Nanobody replacements at a site on methylated-DNA--protein-cysteine methyltransferase

Target, methylated-DNA--protein-cysteine methyltransferase: MNTQTEFSQEVLKLIKSIPRGKVITYGDIARLAGHPHGARGVGWLLHSCTKSHNLPWQRVLKSRGALSFPANSHHYLLQKELLEKEDIIIINGHVDLKKYSWDGEP

Starting nanobody (VHH): QLQLVESGGGLVQAGGSMRLSCAASGTISISGMGWHRQAPGKQRELVAKIFADVTIYDDSVKGRFTISRDNTKNTVYLQMNSLKVEDTAVYYCAAIPKSNLRREYWGQGTQVTVSS

Predicted starting complex, target first:
């Protein structure tokens, strides 16, 4: 069975498609890819594949719009900087998903 | 308010083809559309989905079914080729609103019956 390979390809296609200035959660990516319980798998793919695929990893957030790393860690500060350069406002480590969530438009 | 109306179902012999259509109407903007199916005694399962420019298929239908979307008419299609008896199910159109990717709106379903 090659289920993990199919999940990986679908998730990579979705992540590559997130436009500048928009965000989405790990859980919503997994759900859109047909695997509603696969949020940890999305996280693993981002960790494993971001450099090789030049993924917009900063645009993928935890539930409720939380940034993906411990507050003030190196990767947290980098994610925050990249999102702010995309004109996304971050308040108390969170992005307002009502305002910035990707709606499927390019 | 969103309404989804499926059409195109019916009876077909194994090996045959069928095209399903689903038109969305109402005031809610749609980010994605797709098809699920439910066979007797089974749970509803994803068949195919299109979100943005990404198509997603269940493994059981890859190579046989093709999903497409006409954004000007808010309509999604499912071309089903090489139909098998196990494709017999009620096929449901689903739509994902732009305002909430966790929500799905559902049509009433259309019966597809594949006879041997």

The target site combines helical residues, including Glu10, Lys13, Leu14, Asp28, Arg31 and Leu32, with a loop running from Ser101 to Pro106. The binder meets it mainly through CDR2 and CDR3. Numbering is sequential along each chain and follows no antibody scheme. All structures and outcomes here are computed predictions, plausible but untested by experiment.

1. The CDR3 replacement p.Lys98Tyr makes a much poorer predicted binder than the starting design. Binder Lys98 lies against target Asp103 and forms a salt bridge with Glu105. The variant has no reliable pose, but a neutral ring is probably a poor substitute for a positive charge beside this acidic loop.

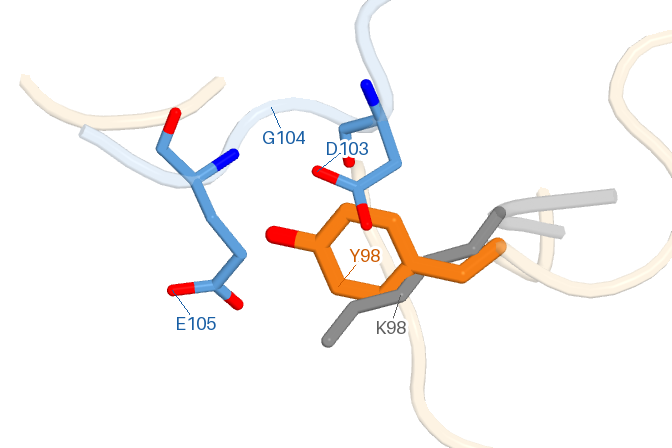
Overlay of p.Lys98Tyr on the earlier pose near target Asp103 and Glu105, with the old side chain gray, the new one orange and target residues blue. Each close-up shows one of several predicted models, with close polar atoms joined by dashes; some don't hold up in repeat predictions, and the text doesn't count them.

2. With p.Phe51Asp in CDR2, computed binding goes down sharply. Binder Phe51 rests against target Leu32, Trp102, Asp103 and Gly104. The variant cannot be placed with confidence; aspartate likely gives up hydrophobic contact while bringing a negative charge close to target Asp103.

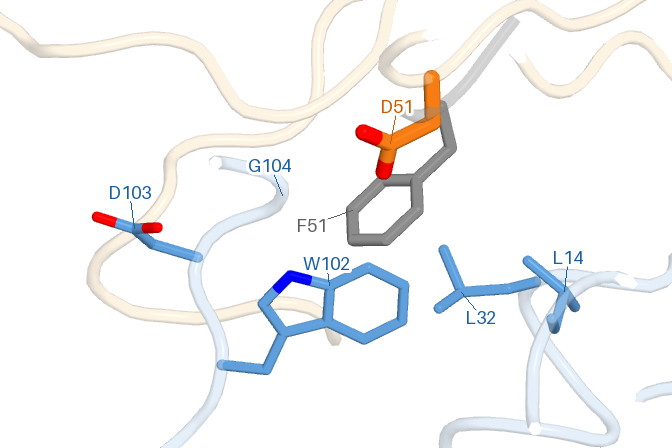
Overlay of p.Phe51Asp on the earlier pose near target Leu32, Trp102 and Asp103.

3. The calculation strongly disfavors p.Val54Thr in CDR2. Binder Val54 sits against target Lys13 and Leu14, whereas threonine's contacts are unresolved. The two side chains are similar in shape, which suggests that the cost comes from putting a hydroxyl in place of a methyl at a nonpolar contact.

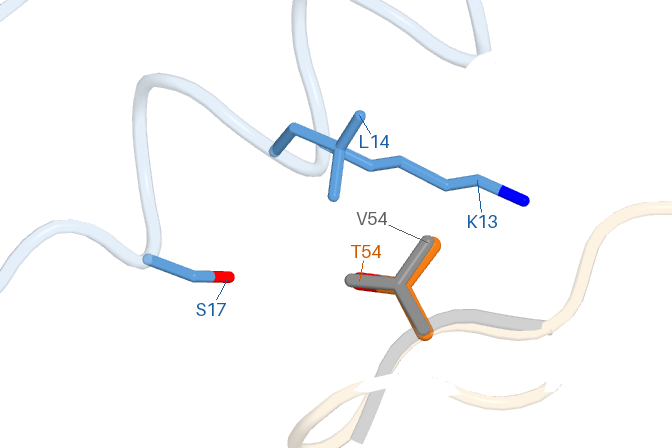
Overlay of p.Val54Thr on the earlier pose near target Lys13, Leu14 and Ser17.

4. At the same position, p.Val54Trp is predicted to be highly deleterious. No dependable complex emerges. Tryptophan offers ample nonpolar surface, but its indole may be too large for the space valine occupies against target Lys13 and Leu14.

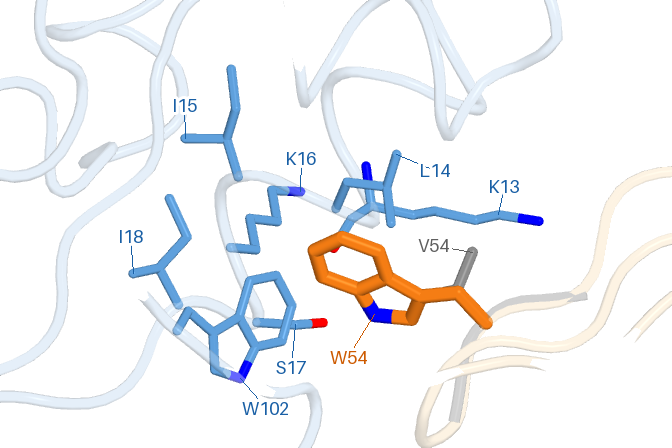
Overlay of p.Val54Trp on the earlier pose near target Lys13, Leu14, Ser17 and Trp102.

5. The p.Phe51Val variant underperforms in silico by a wide margin, and its placement is uncertain. Valine is hydrophobic but probably too short to span target Leu32 and the Trp102 loop as the phenyl ring does. Together with the aspartate result, this suggests that reach matters as well as nonpolar character.

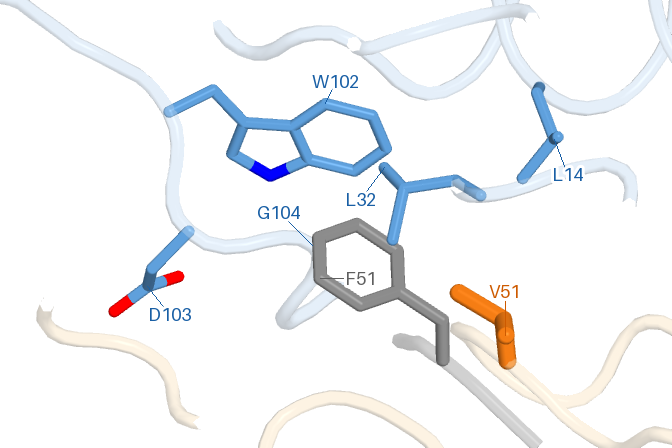
Close-up of p.Phe51Val with target Leu14, Leu32 and Trp102.

6. Computed binding falls steeply with p.Val54Tyr. The model finds no convincing arrangement to replace valine's contact with target Lys13 and Leu14. Tyrosine adds both bulk and a hydroxyl, so all three replacements here are consistent with a preference for a small, nonpolar side chain.

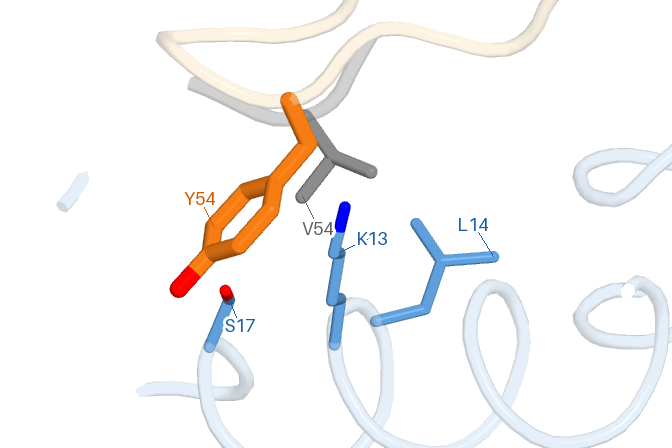
Overlay of p.Val54Tyr on the earlier pose near target Lys13, Leu14 and Ser17.

7. In CDR2, p.Ile56Trp gives a poorer predicted binder, though the drop is smaller than in the preceding trials. Binder Ile56 touches target Glu10 and Ala33. The variant's pose is unreliable, but a broad, rigid ring may fit between them less easily than isoleucine does.

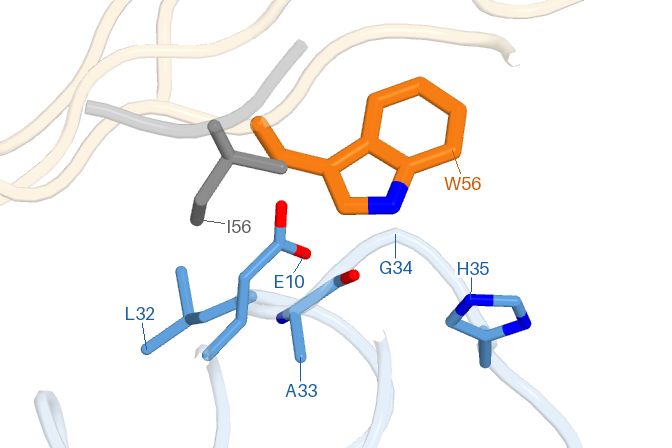
Close-up of p.Ile56Trp with target Glu10, Ala33 and Gly34.

8. The CDR2 replacement p.Lys49Phe is heavily disfavored by the calculation. Binder Lys49 hydrogen-bonds to the backbone of target Arg31 and Leu32. A phenyl ring cannot donate to backbone carbonyls, which may explain why the variant settles into no clear binding mode.

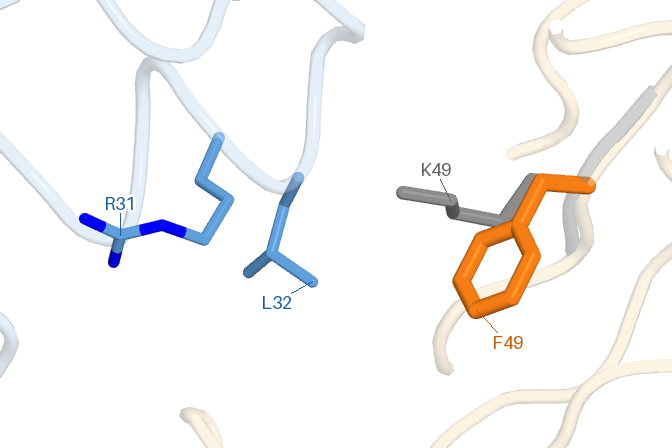
Overlay of p.Lys49Phe on the earlier pose near target Arg31 and Leu32.

9. With p.Ala52Gly in CDR2, the design is a far poorer predicted binder and lacks a trustworthy pose. Binder Ala52 nestles against target Trp102 and Gly104. Glycine removes its methyl and loosens the backbone, and either effect could be costly in this sequence.

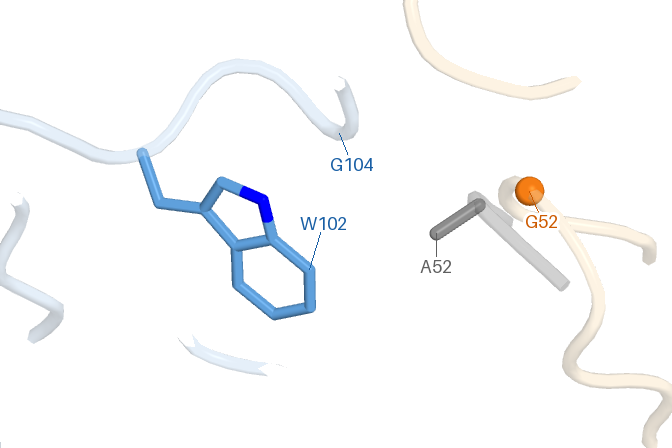
Overlay of p.Ala52Gly on the earlier pose near target Trp102 and Gly104.

10. Together, p.Ala52Thr and the CDR3 replacement p.Leu101Asp are predicted to be strongly deleterious. Their new contacts cannot be assigned. Threonine may crowd alanine's place beside target Trp102 and Gly104. Binder Leu101 only grazes target Ile24, Asp28, Leu32 and Trp102, but an aspartate there could repel Asp28. The trial does not separate the two effects.

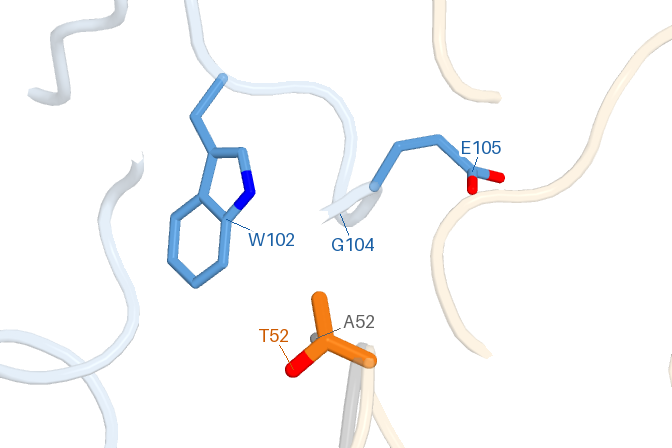
Overlay of p.Ala52Thr on the earlier pose near target Trp102, Gly104 and Glu105.

11. The CDR3 charge reversal p.Arg102Glu sends computed binding far down. Binder Arg102 forms a salt bridge with target Asp28 while lying near the positive Arg31. Although the variant's geometry is undetermined, turning attraction to Asp28 into repulsion plausibly outweighs any benefit near Arg31.

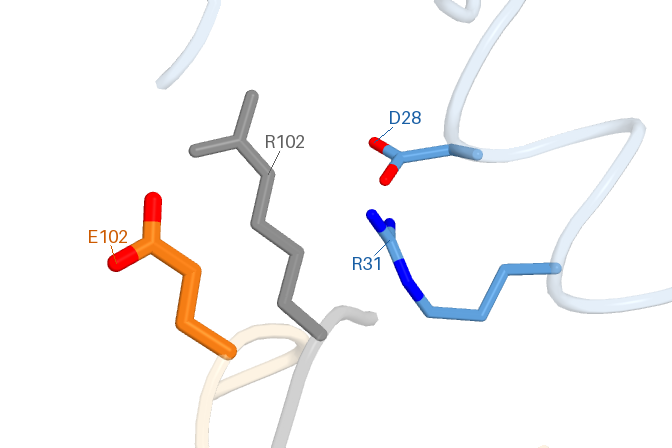
Overlay of p.Arg102Glu on the earlier pose near target Asp28 and Arg31.

12. The CDR1 variant p.Ser31Gly outperforms the starting design in silico and becomes the best design so far. Binder Ser31 only brushes target Asp103, and glycine makes similarly faint contact with Asp103 and Gly104. The gains appear elsewhere: binder Ala52 forms a backbone-to-backbone hydrogen bond with target Gly104, binder Thr55 a backbone hydrogen bond with target Lys13, and binder Lys62 a salt bridge with target Glu10. Glycine's small size or flexibility may let the nanobody seat differently. Gly31 is carried forward.

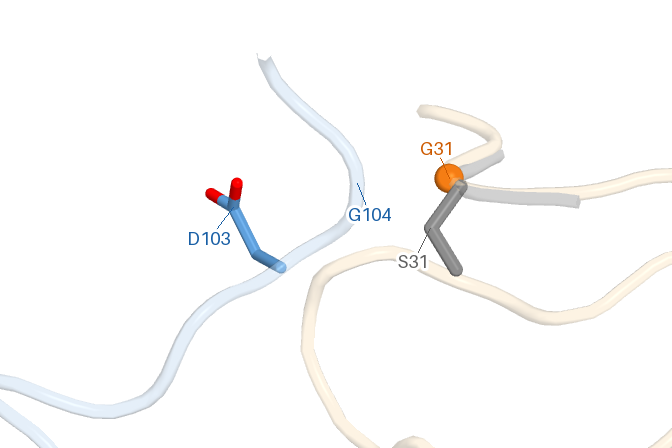
Close-up of p.Ser31Gly with target Asp103 and Gly104.

13. Combining p.Leu101Tyr with p.Arg102Leu gives a much poorer predicted binder than the best design so far. Beforehand, binder Leu101 skims target Ile24, Asp28, Arg31 and the Trp102 loop, while binder Arg102 pairs with Asp28 and leans on Arg31. No credible pose is found afterward. Leucine cannot keep the salt bridge and tyrosine may be too bulky, but neither can be singled out.

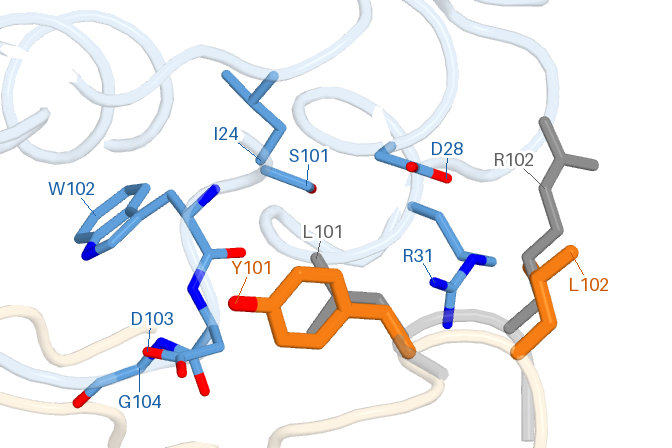
Overlay of p.Leu101Tyr and p.Arg102Leu on the earlier pose near target Ile24, Asp28, Arg31 and Trp102.

14. Made again, now alongside Gly31, p.Ala52Gly is predicted to be roughly neutral, and alanine stays. Glycine loses the packing against target Trp102 and Gly104 but keeps the backbone hydrogen bond to Gly104. That bond needs no side chain and is absent from the starting design, which may explain why the methyl matters less than in trial 9.

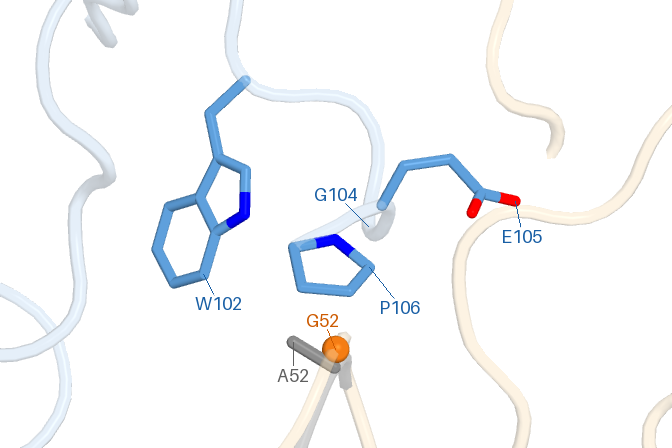
Close-up of p.Ala52Gly with target Trp102, Gly104 and Pro106.

15. The pair p.Lys49Arg and p.Arg102Lys is strongly favored by the calculation, and both enter the best design so far. In the Gly31 design, binder Lys49 simply rests against target Leu32. Arg49 keeps that contact and also hydrogen-bonds to the backbone of target Arg31 and Leu32, perhaps helped by its longer reach and additional donors. Binder Lys102 retains the salt bridge to target Asp28 and the packing against Arg31, whose like charge is close by. Binder framework residue Leu46 gains contact with target Gly34. Neither replacement is tested alone, so the credit belongs to the pair.

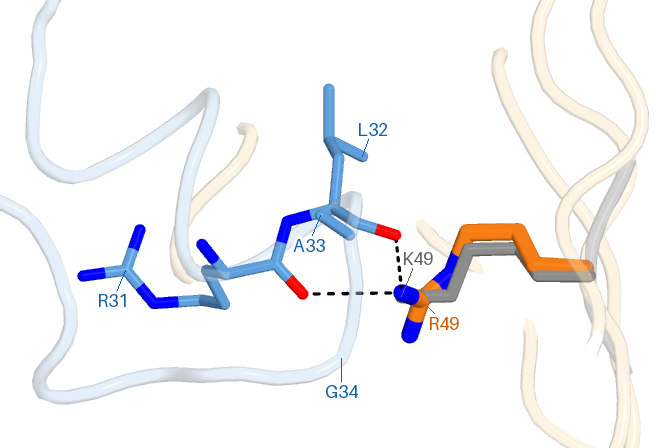
Close-up of p.Lys49Arg with target Arg31, Leu32 and Gly34.

16. With p.Arg49Leu, computed binding drops far below that of the best design so far, and arginine is kept. The variant has no well-defined pose. Leucine might still touch target Leu32, but like phenylalanine its side chain cannot hydrogen-bond to the backbone of Arg31 and Leu32, a likely reason for the loss.

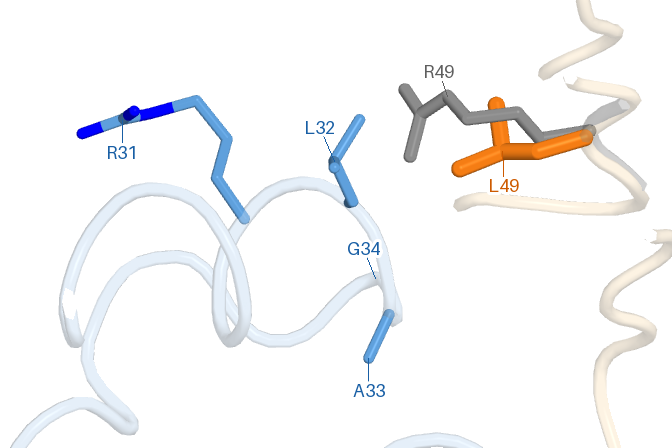
Overlay of p.Arg49Leu on the earlier pose near target Arg31 and Leu32.

The overall best design carries p.Ser31Gly, p.Lys49Arg and p.Arg102Lys. It is a far better predicted binder than the starting nanobody, and its interface is modelled with confidence.

Final sequence: QLQLVESGGGLVQAGGSMRLSCAASGTISIGGMGWHRQAPGKQRELVARIFADVTIYDDSVKGRFTISRDNTKNTVYLQMNSLKVEDTAVYYCAAIPKSNLKREYWGQGTQVTVSS

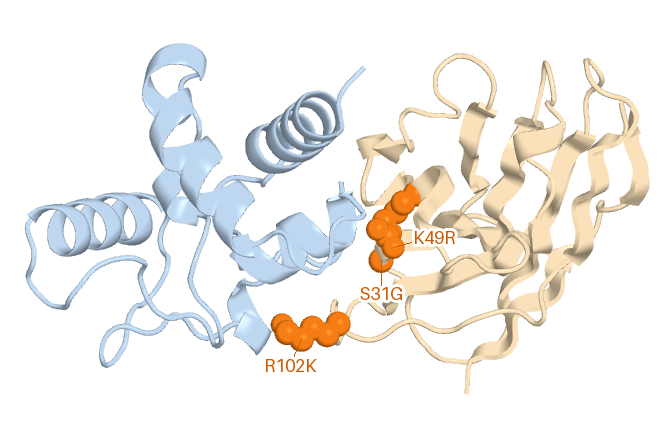
The whole final complex, with the target pale blue, the binder pale orange and the side chains that differ from the start as orange spheres.

Against this target, the predictions favor a closely fitted, nonpolar CDR2 surface: aromatic Phe51 across target Leu32 and Trp102, compact Val54 against target Lys13 and Leu14, and aliphatic Ile56 among target Glu10, Leu14 and Ala33. Alanine suits binder position 52, where the backbone pairs with target Gly104, and glycine at binder position 31 appears to help indirectly.

Around this surface, the predictions favor long, positive side chains: a hydrogen-bond donor at binder position 49 for the backbone of target Arg31 and Leu32, lysine at 98 for target Glu105, and a basic residue at 102 for target Asp28. Binder Arg49 with Lys102 is the best computed combination tried. The predictions argue against removing these charges, shrinking position 51, adding bulk at 54 or 56, adding polarity at 54, or using glycine at 52 while serine remains at 31.